# Reading a minibinder's interface with CheW

An arginine on one strand of the bacterial chemotaxis protein CheW met a 63-residue minibinder from several directions, touching its first helix, its second helix and the loop between them. Around it lay further arginines, hydrophobic side chains and exposed backbone. All structures and outcomes here were computed rather than measured, so every effect on binding should be read as a prediction.

Target sequence: MPKDLHLVGFRVGRETFGVPINFVHEIVRVPDITAVPEAPDYIEGVINLRGKIVSVIDLRKRFGEKQVASDRKNRVMVVELDKKLVGLIVDSASEVLKLPEDQVENPPNVFEAGDLNYVTGVGKLKGRLIILIDLTKILQRGELKRIGDLAEEAADAAGVA

Starting binder: MSKEEKKLVRGMAKIIEEDGPINKDELRLAKDLLDIAKRDGDEDEPNVKRLKKEYEKKKKEHQ

The two are predicted to dock like this:
């Protein structure tokens, strides 16, 4: 039997994206972000999430936006990737939805040739499109390792026993 | 509701309660979570009740 995709929808720029809900631990306001000197520029910094230090990246910048100003309406989606927590700054979290797998179309082939290989499909939802993405492809393995290492280093420096 | 959905419900309730700027996407997300809870028979779950109360309050303040 076909399975429904259970998604969290979020906006970045003009587009609505969806990820499987099981990756999403929580959605919070953007807290104070502590910049990490010498961190790669895709890392915005670290945050303290109830005593746990989590690296944060700005999906708006990752998806090719120019520098963007902070906005109180932005949210951090805290996701788990390869057993690591990562905070993703998005313009908003917009919906939770179930989408039958048979209503997902394959992405255009041009995505395979470009930097958009993280798009896994396009879902239709009541006259609009939801771009399905694989969070494990947004960050290369070296980047994800660095994100984890930075969070660990920041926790050690803060004296978290 | 799944454990993930329950975490989202708690997080949304917290966002709404803290009087940060909210937008129509956040109200829609709250509505979607409340609808899921109703369909799954979880309306009496404490965080769902909390979310519902705050959703109705914020909806009135912004409508």
């Amino acid at each position: 039997m076909p399975k429904d995709l259970h998604l969290v929808g979020f906006r970045v720029g003009r587009e609505t994206f969806g990820v499987p809900i099981n990756f999403v631990h929580e959605i919070v306001r953007v807290p104070d972000i502590t910049a990490v000197p010498e961190a790669p520029d895709y890392i915005e910094g670290v945050i303290n999430l109830r005593g746990k230090i989590v690296s944060v990246i700005d999906l708006r910048k990752r998806f090719g936006e120019k520098q963007v100003a902070s906005d109180r309406k932005n949210r951090v989606m805290v996701v788990e990737l390869d057993k690591k927590l990562v905070g993703l700054i998005v313009d908003s979290a917009s919906e939770v939805l179930k989408l039958p797998e048979d209503q997902v179309e394959n992405p255009p082939n041009v995505f395979e040739a470009g930097d958009l290989n993280y798009v896994t499909g396009v879902g239709k939802l009541k006259g609009r499109l939801i771009i399905l993405i694989d969070l494990t492809k947004i960050l290369q393995r070296g980047e994800l390792k660095r994100i984890g290492d930075l969070a660990e280093e920041a926790a050690d420096a803060a004296g978290v026993a | 509701m799944s454990k993930e959905e329950k975490k989202l419900v708690r997080g949304m309730a917290k966002i709404i309660e803290e009087d940060g700027p909210i937008n129509k996407d956040e109200l829609r997300l709250a509505k979607d979570l409340l609808d899921i809870a109703k369909r799954d028979g979880d309306e009496d779950e404490p965080n769902v009740k909390r979310l519902k109360k705050e959703y109705e309050k914020k909806k009135k303040e912004h409508q």

That arginine was CheW's Arg75. Each round altered the working design, meaning the best binder so far, and was judged against it. Substitutions always refer to the binder.

## Helix 2 and the target strand from Ser92 to Val96

In round 1, after Pro21Met and Leu29Asn, the binder was predicted to hold CheW more loosely, and the start was kept. Pro21 had rested against target Arg72 and Lys73, and Leu29 against target Ala93, Glu95 and Val96. The variant had no reliable pose, so a floppier loop and lost hydrophobic packing were only possible explanations.

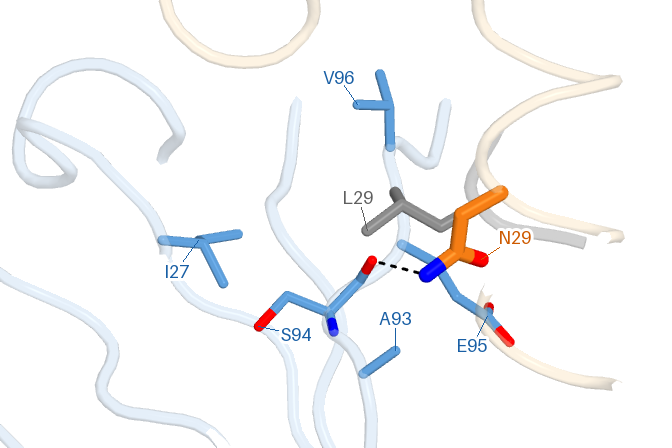
Leu29Asn beside target Ile27 and Ala93 to Val96, with the old side chain gray, the new one orange and target residues blue. Dashes in these pictures mark polar contacts in a single prediction; the text follows the consensus of the predictions, so the two can differ.

Following Glu5Lys, Glu18Asp and Leu29His in round 2, CheW was expected to be bound far worse, and the set was dropped. Glu5 had hydrogen-bonded to target His6, and Glu18 had formed a salt bridge with target Arg29. Charge reversal, shorter reach or the polar ring at position 29 might each have hurt, but the new contacts were uncertain.

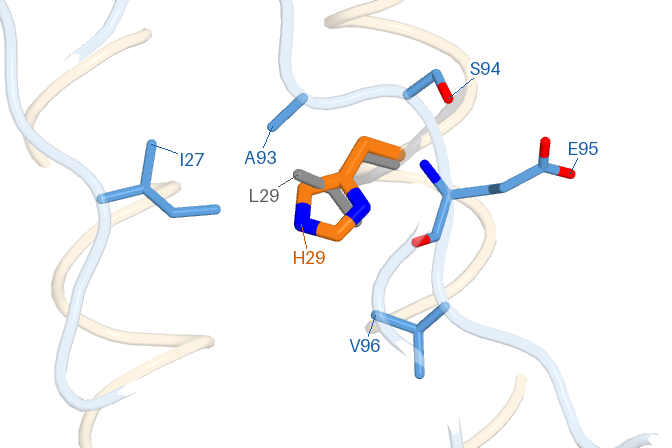
Leu29His near target Ala93 to Val96, overlaid on the earlier pose.

Leu33Val, alone in round 3, rendered the binder less potent in the prediction and was discarded. Leu33 had leaned on target Val96. No dependable pose emerged, but valine, shorter and less suited to helices, may have failed to reach that partner.

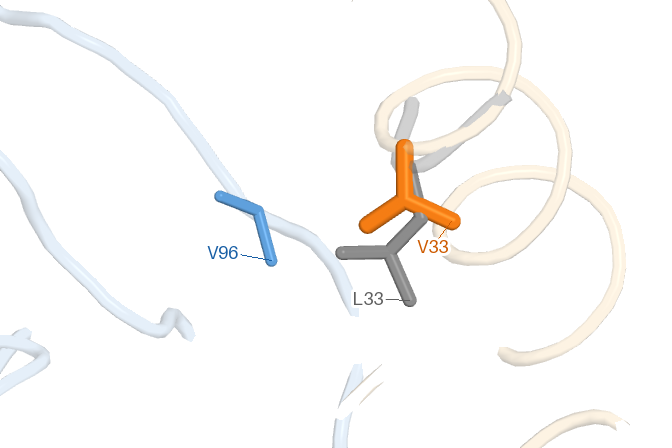
Leu33Val beside target Val96.

Round 4 examined Glu5Asp, Leu29Met and Asp32Glu, which diminished computed binding and were not kept. Glu5 had hydrogen-bonded to target His6, and Asp32 to the backbone of target Val96. The substitutions preserved charge or hydrophobicity, suggesting that length and shape mattered, although the variant could not be placed confidently.

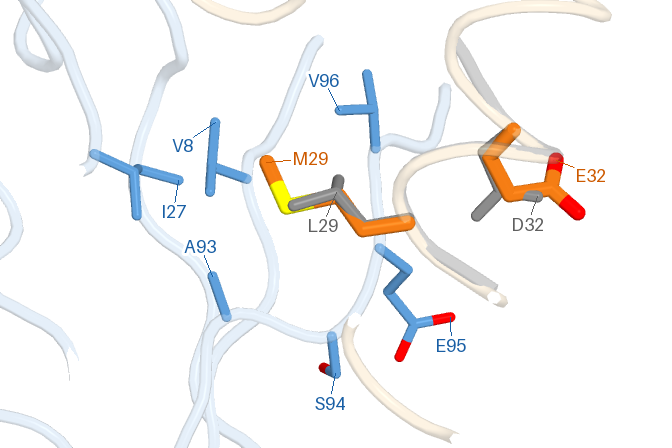
Leu29Met and Asp32Glu near target Val8, Ile27 and Ala93 to Val96, overlaid on the earlier pose.

After Asn23Trp and Asp25Leu in round 5, the modelled grip was looser, and the working design stood. Asn23 had only grazed CheW, whereas Asp25 had paired with target Arg11 and hydrogen-bonded to target Ser92. A leucine side chain can do neither, but with the pose unresolved, the bulky tryptophan was also suspect.

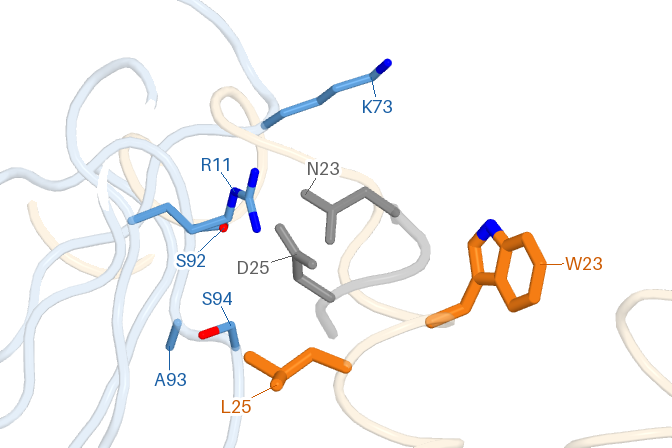
Asp25Leu and Asn23Trp near target Arg11, Lys73 and Ser92, overlaid on the earlier pose.

Following Asp19Ala, Asp25Gln and Leu29Ile in round 6, CheW was predicted to be bound worse, so none was retained. Asp19 had made little contact, which pointed toward the lost charge at position 25 or the altered branching at 29. No trustworthy pose was available to separate these ideas.

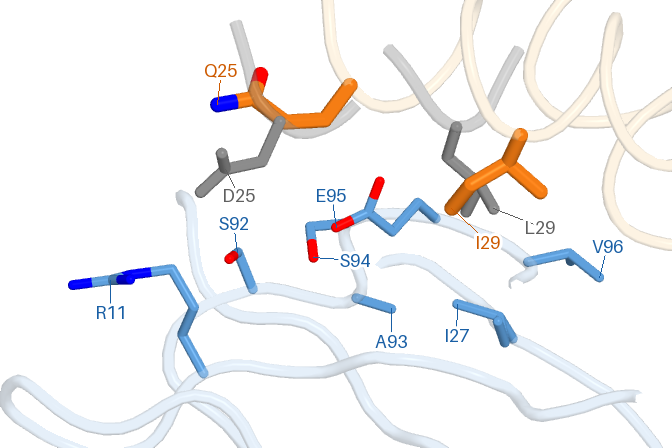
Leu29Ile and Asp25Gln beside target Arg11, Ile27 and Ser92 to Val96.

In round 7, Glu26Trp and Leu29Thr lowered the binder's expected potency and were set aside. Glu26 had formed a salt bridge with target Arg75, which tryptophan cannot do, and threonine offered less hydrophobic surface than leucine. Either could have contributed, and where the variant sat remained unclear.

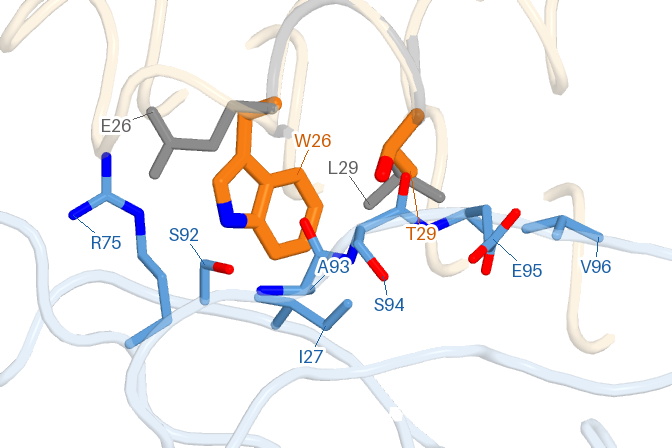
Glu26Trp and Leu29Thr near target Arg75 and Ser92 to Val96, overlaid on the earlier pose.

Round 8 tested Glu26Leu, Leu29Phe and Asp32Gln. Predicted binding fell, leaving the start as the working design. Again the acid facing target Arg75 was removed together with Leu29, and without a settled pose their effects could not be told from that of Asp32Gln.

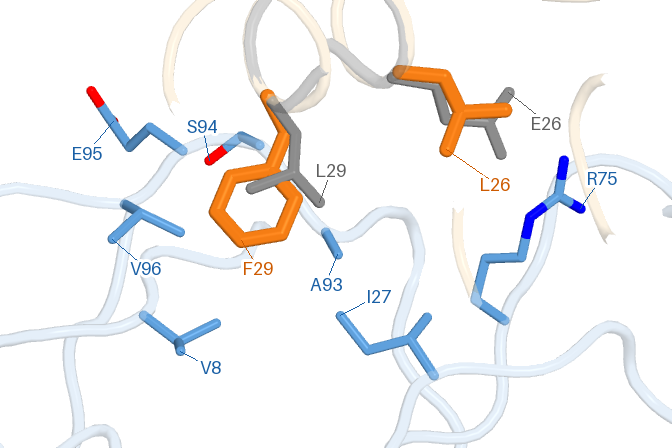
Leu29Phe and Glu26Leu near target Val8, Arg75 and Ala93 to Val96, overlaid on the earlier pose.

## Helix 1 and the target strand around Ile27

After Lys7Arg and Gly11Ser in round 9, the binder was predicted to hold CheW far more tightly, and this became the working design. Lys7 had touched and hydrogen-bonded to target His25, while the new arginine bonded to the backbone of target Val24 and His25. Gly11 had scarcely reached target Ile27, but serine packed against it and hydrogen-bonded to its backbone.

Elsewhere, binder Gly20 gained a backbone hydrogen bond to target Arg29, and binder Ile36 lost contact with target Val96. Exposed backbone offers polar groups in fixed positions, and satisfying them plausibly explained the gain, though neither substitution could be credited alone.

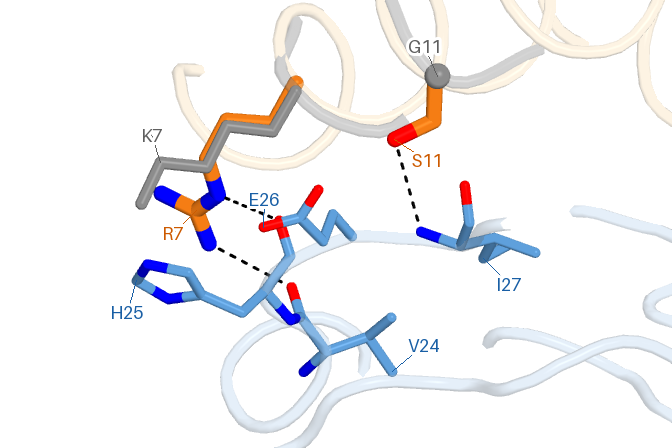
Lys7Arg and Gly11Ser beside target Val24 to Ile27.

Following Ile16Phe in round 10, CheW was expected to be bound better, and the substitution was carried forward. Neither side chain at this helix 1 position touched the target consistently, so contacts did not explain the result. Better packing within the binder was one possibility.

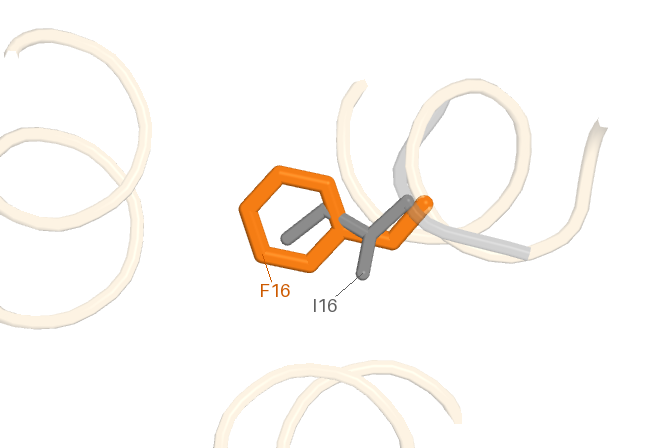
Ile16Phe, with no target residue close enough to be drawn.

## Polar positions in the helices and loop

In round 11, Glu26Asp, Asp32Asn and Asn47Asp rendered the binder more potent in the prediction, and all joined the working design. Asp26 kept the salt bridge to target Arg75, Asn32 kept the hydrogen bond to target Val96's backbone, and position 47 in helix 3 still made no steady contact.

Binder Ile36 regained target Val96 as binder Leu29 lost it, and binder Asp25 lost its salt bridge to target Arg11. These exchanges gave no clear explanation. Neutralizing position 32, which lay near target Glu95 in the starting design, may have eased repulsion.

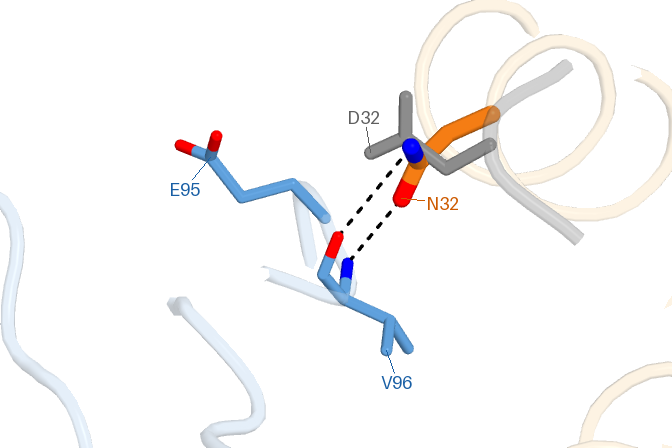
Asp32Asn beside target Glu95 and Val96.

Round 12 examined Ser11Arg, Asp19Glu and Pro21Glu. Computed binding was greatly diminished, and they were rejected. Ser11 had fitted against target Ile27, while Pro21 had made backbone hydrogen bonds to target Arg29 and Arg75. No convincing pose remained, perhaps because arginine crowded the serine's site or the loop lost proline's stiffness.

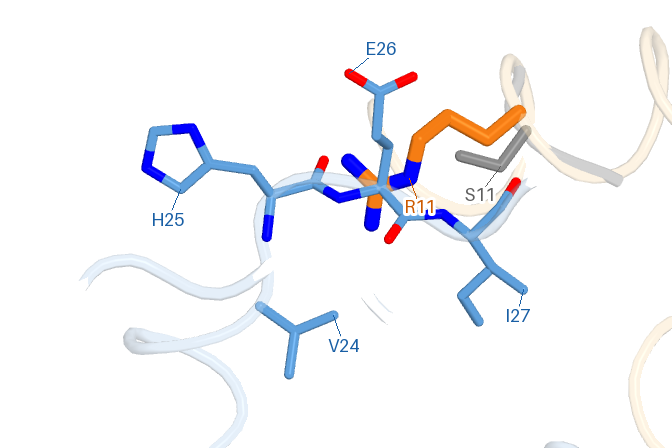
Ser11Arg near target Val24 to Ile27, overlaid on the earlier pose.

## The packing surface at binder positions 15, 25 and 29

After Ile15Phe, Asp19Glu and Leu29Phe in round 13, the modelled hold was looser than that of the working design, which stayed. Phe15 lost isoleucine's contact with target Ile27, as did binder Leu8 and Ser11 in their packing, and Glu19 remained peripheral. Phe29 reached target Val8, Ile27 and Val96 but gave up the backbone hydrogen bond to target Ser94. The larger rings seemed to add contacts at the expense of the existing fit.

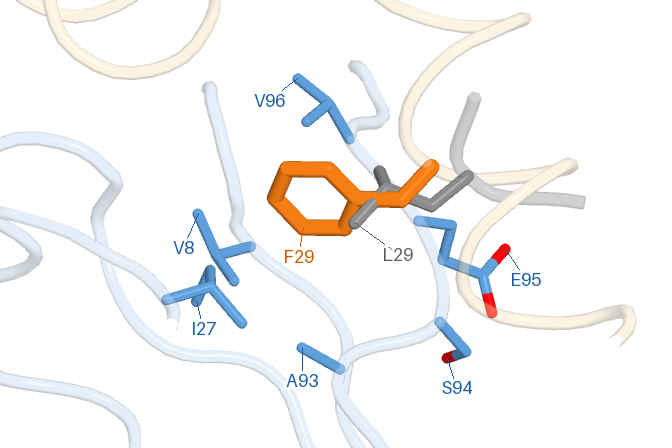
Leu29Phe beside target Val8, Ile27 and Ala93 to Val96.

Following Ile15Phe, Asp25Lys and Glu56Phe in round 14, CheW was predicted to be bound far worse, and the variant was dropped. Phe15 again missed target Ile27, while position 56 had no lasting contact. Lys25 lost the hydrogen bond to target Ser92 and brought positive charge near target Arg11, a repulsion that may have deepened the loss.

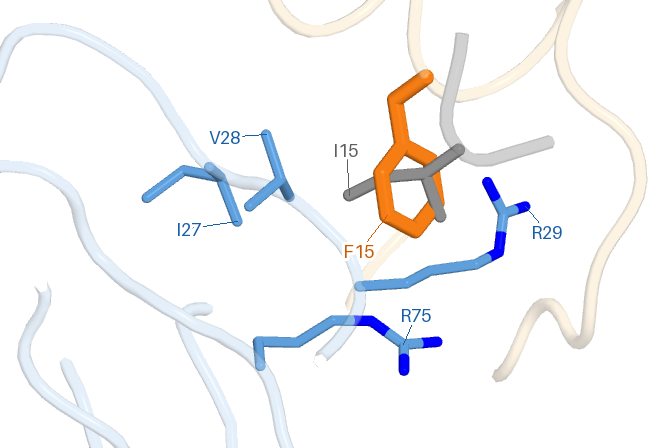
Ile15Phe beside target Ile27, Val28, Arg29 and Arg75.

In round 15, Asp25Ser and Leu29Pro made the binder far less potent by prediction and were discarded. Ser25 merely brushed target Ser92 and Ala93. Pro29 still lay against the strand but lost the backbone hydrogen bond to target Ser94, and the binder's loop lost bonds to target Lys73 and Arg75. Proline lacks an amide hydrogen and may have distorted helix 2.

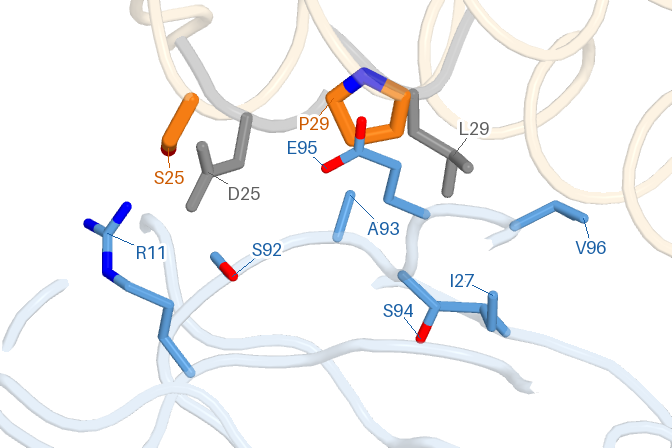
Leu29Pro and Asp25Ser beside target Arg11, Ile27 and Ser92 to Val96.

Round 16 tested Asp25Glu and Leu29Phe, which reduced expected binding and were not adopted. This time Phe29 kept the bond to target Ser94 while adding contacts with target Ile27 and Val96. Glu25 retained the charge but lost the hydrogen bond to target Ser92, hinting that aspartate's length mattered, although the ring could also have contributed.

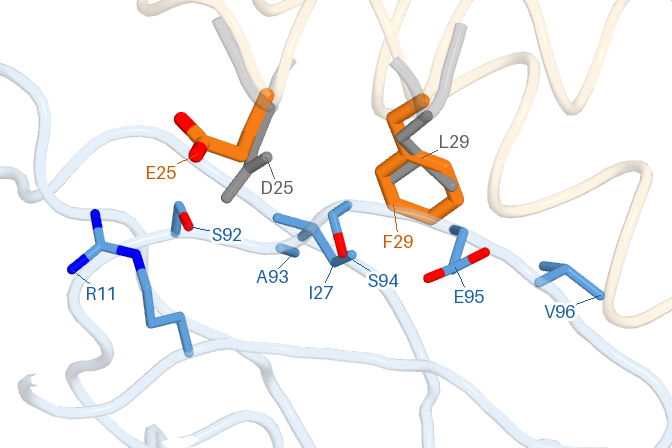
Leu29Phe and Asp25Glu beside target Arg11, Ile27 and Ser92 to Val96.

## Charges near target Arg50 and Arg75

After Lys14Arg, Lys24Pro and Glu54Tyr in round 17, the binder was predicted to hold on about as tightly as the working design, which was retained. Arg14 gained a salt bridge to target Glu26 but, like lysine, sat near the positive target Arg50, possibly limiting any benefit. Positions 24 and 54 made no steady contact before or after.

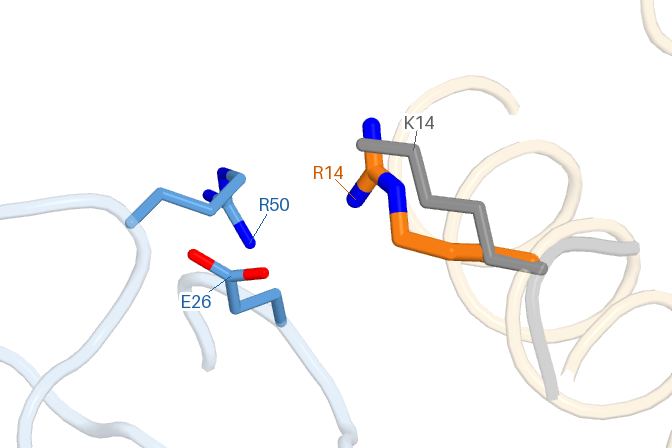
Lys14Arg beside target Glu26 and Arg50.

Following Ile22Glu, Asp25Thr and Asp26Arg in round 18, CheW was expected to be bound far worse, and the set was rejected. Ile22 had hardly touched CheW, but Asp25 had bonded to target Ser92 and Asp26 had paired with target Arg75. Setting arginine against arginine was a likely cost, though no reliable pose confirmed it.

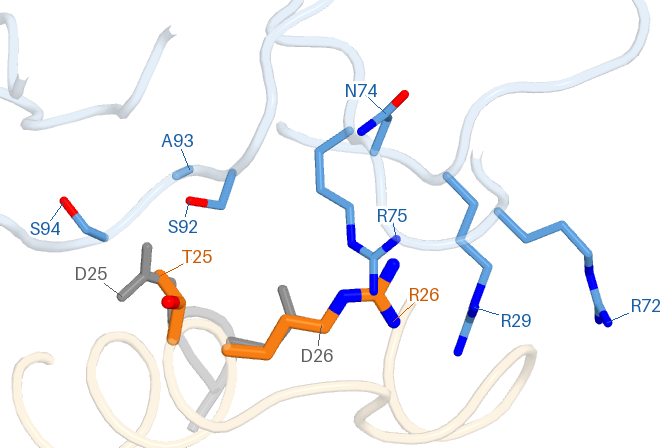
Asp25Thr and Asp26Arg near target Arg29, Arg75 and Ser92, overlaid on the earlier pose.

## The whole interface

The best design came from round 11 and carried Lys7Arg, Gly11Ser, Ile16Phe, Glu26Asp, Asp32Asn and Asn47Asp. It was predicted to bind far better than the start, with a confidently modelled interface.

Final binder: MSKEEKRLVRSMAKIFEEDGPINKDDLRLAKNLLDIAKRDGDEDEPDVKRLKKEYEKKKKEHQ

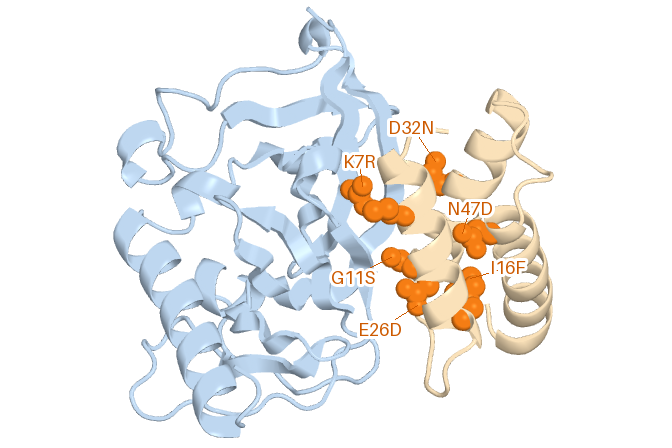
The final complex, with CheW pale blue, the binder pale orange and side chains differing from the start as orange spheres.

The predictions favored a binder that hydrogen-bonded to CheW's exposed backbone through Arg7, Ser11 and Asn32, with short acids at 25 and 26 facing target Ser92 and Arg75. They favored keeping aliphatic packing from binder Ile15, Leu29 and Leu33, along with Pro21 in the loop, and placing phenylalanine at 16, away from the interface.

They disfavored shortening Leu33, positive charge at binder positions 25 or 26, and bulky residues at 11 or 15. Every variant that replaced Asp25 or Leu29 also fared worse. Only positions 16 and 33 were changed alone, so the other preferences remained inferences from combined substitutions.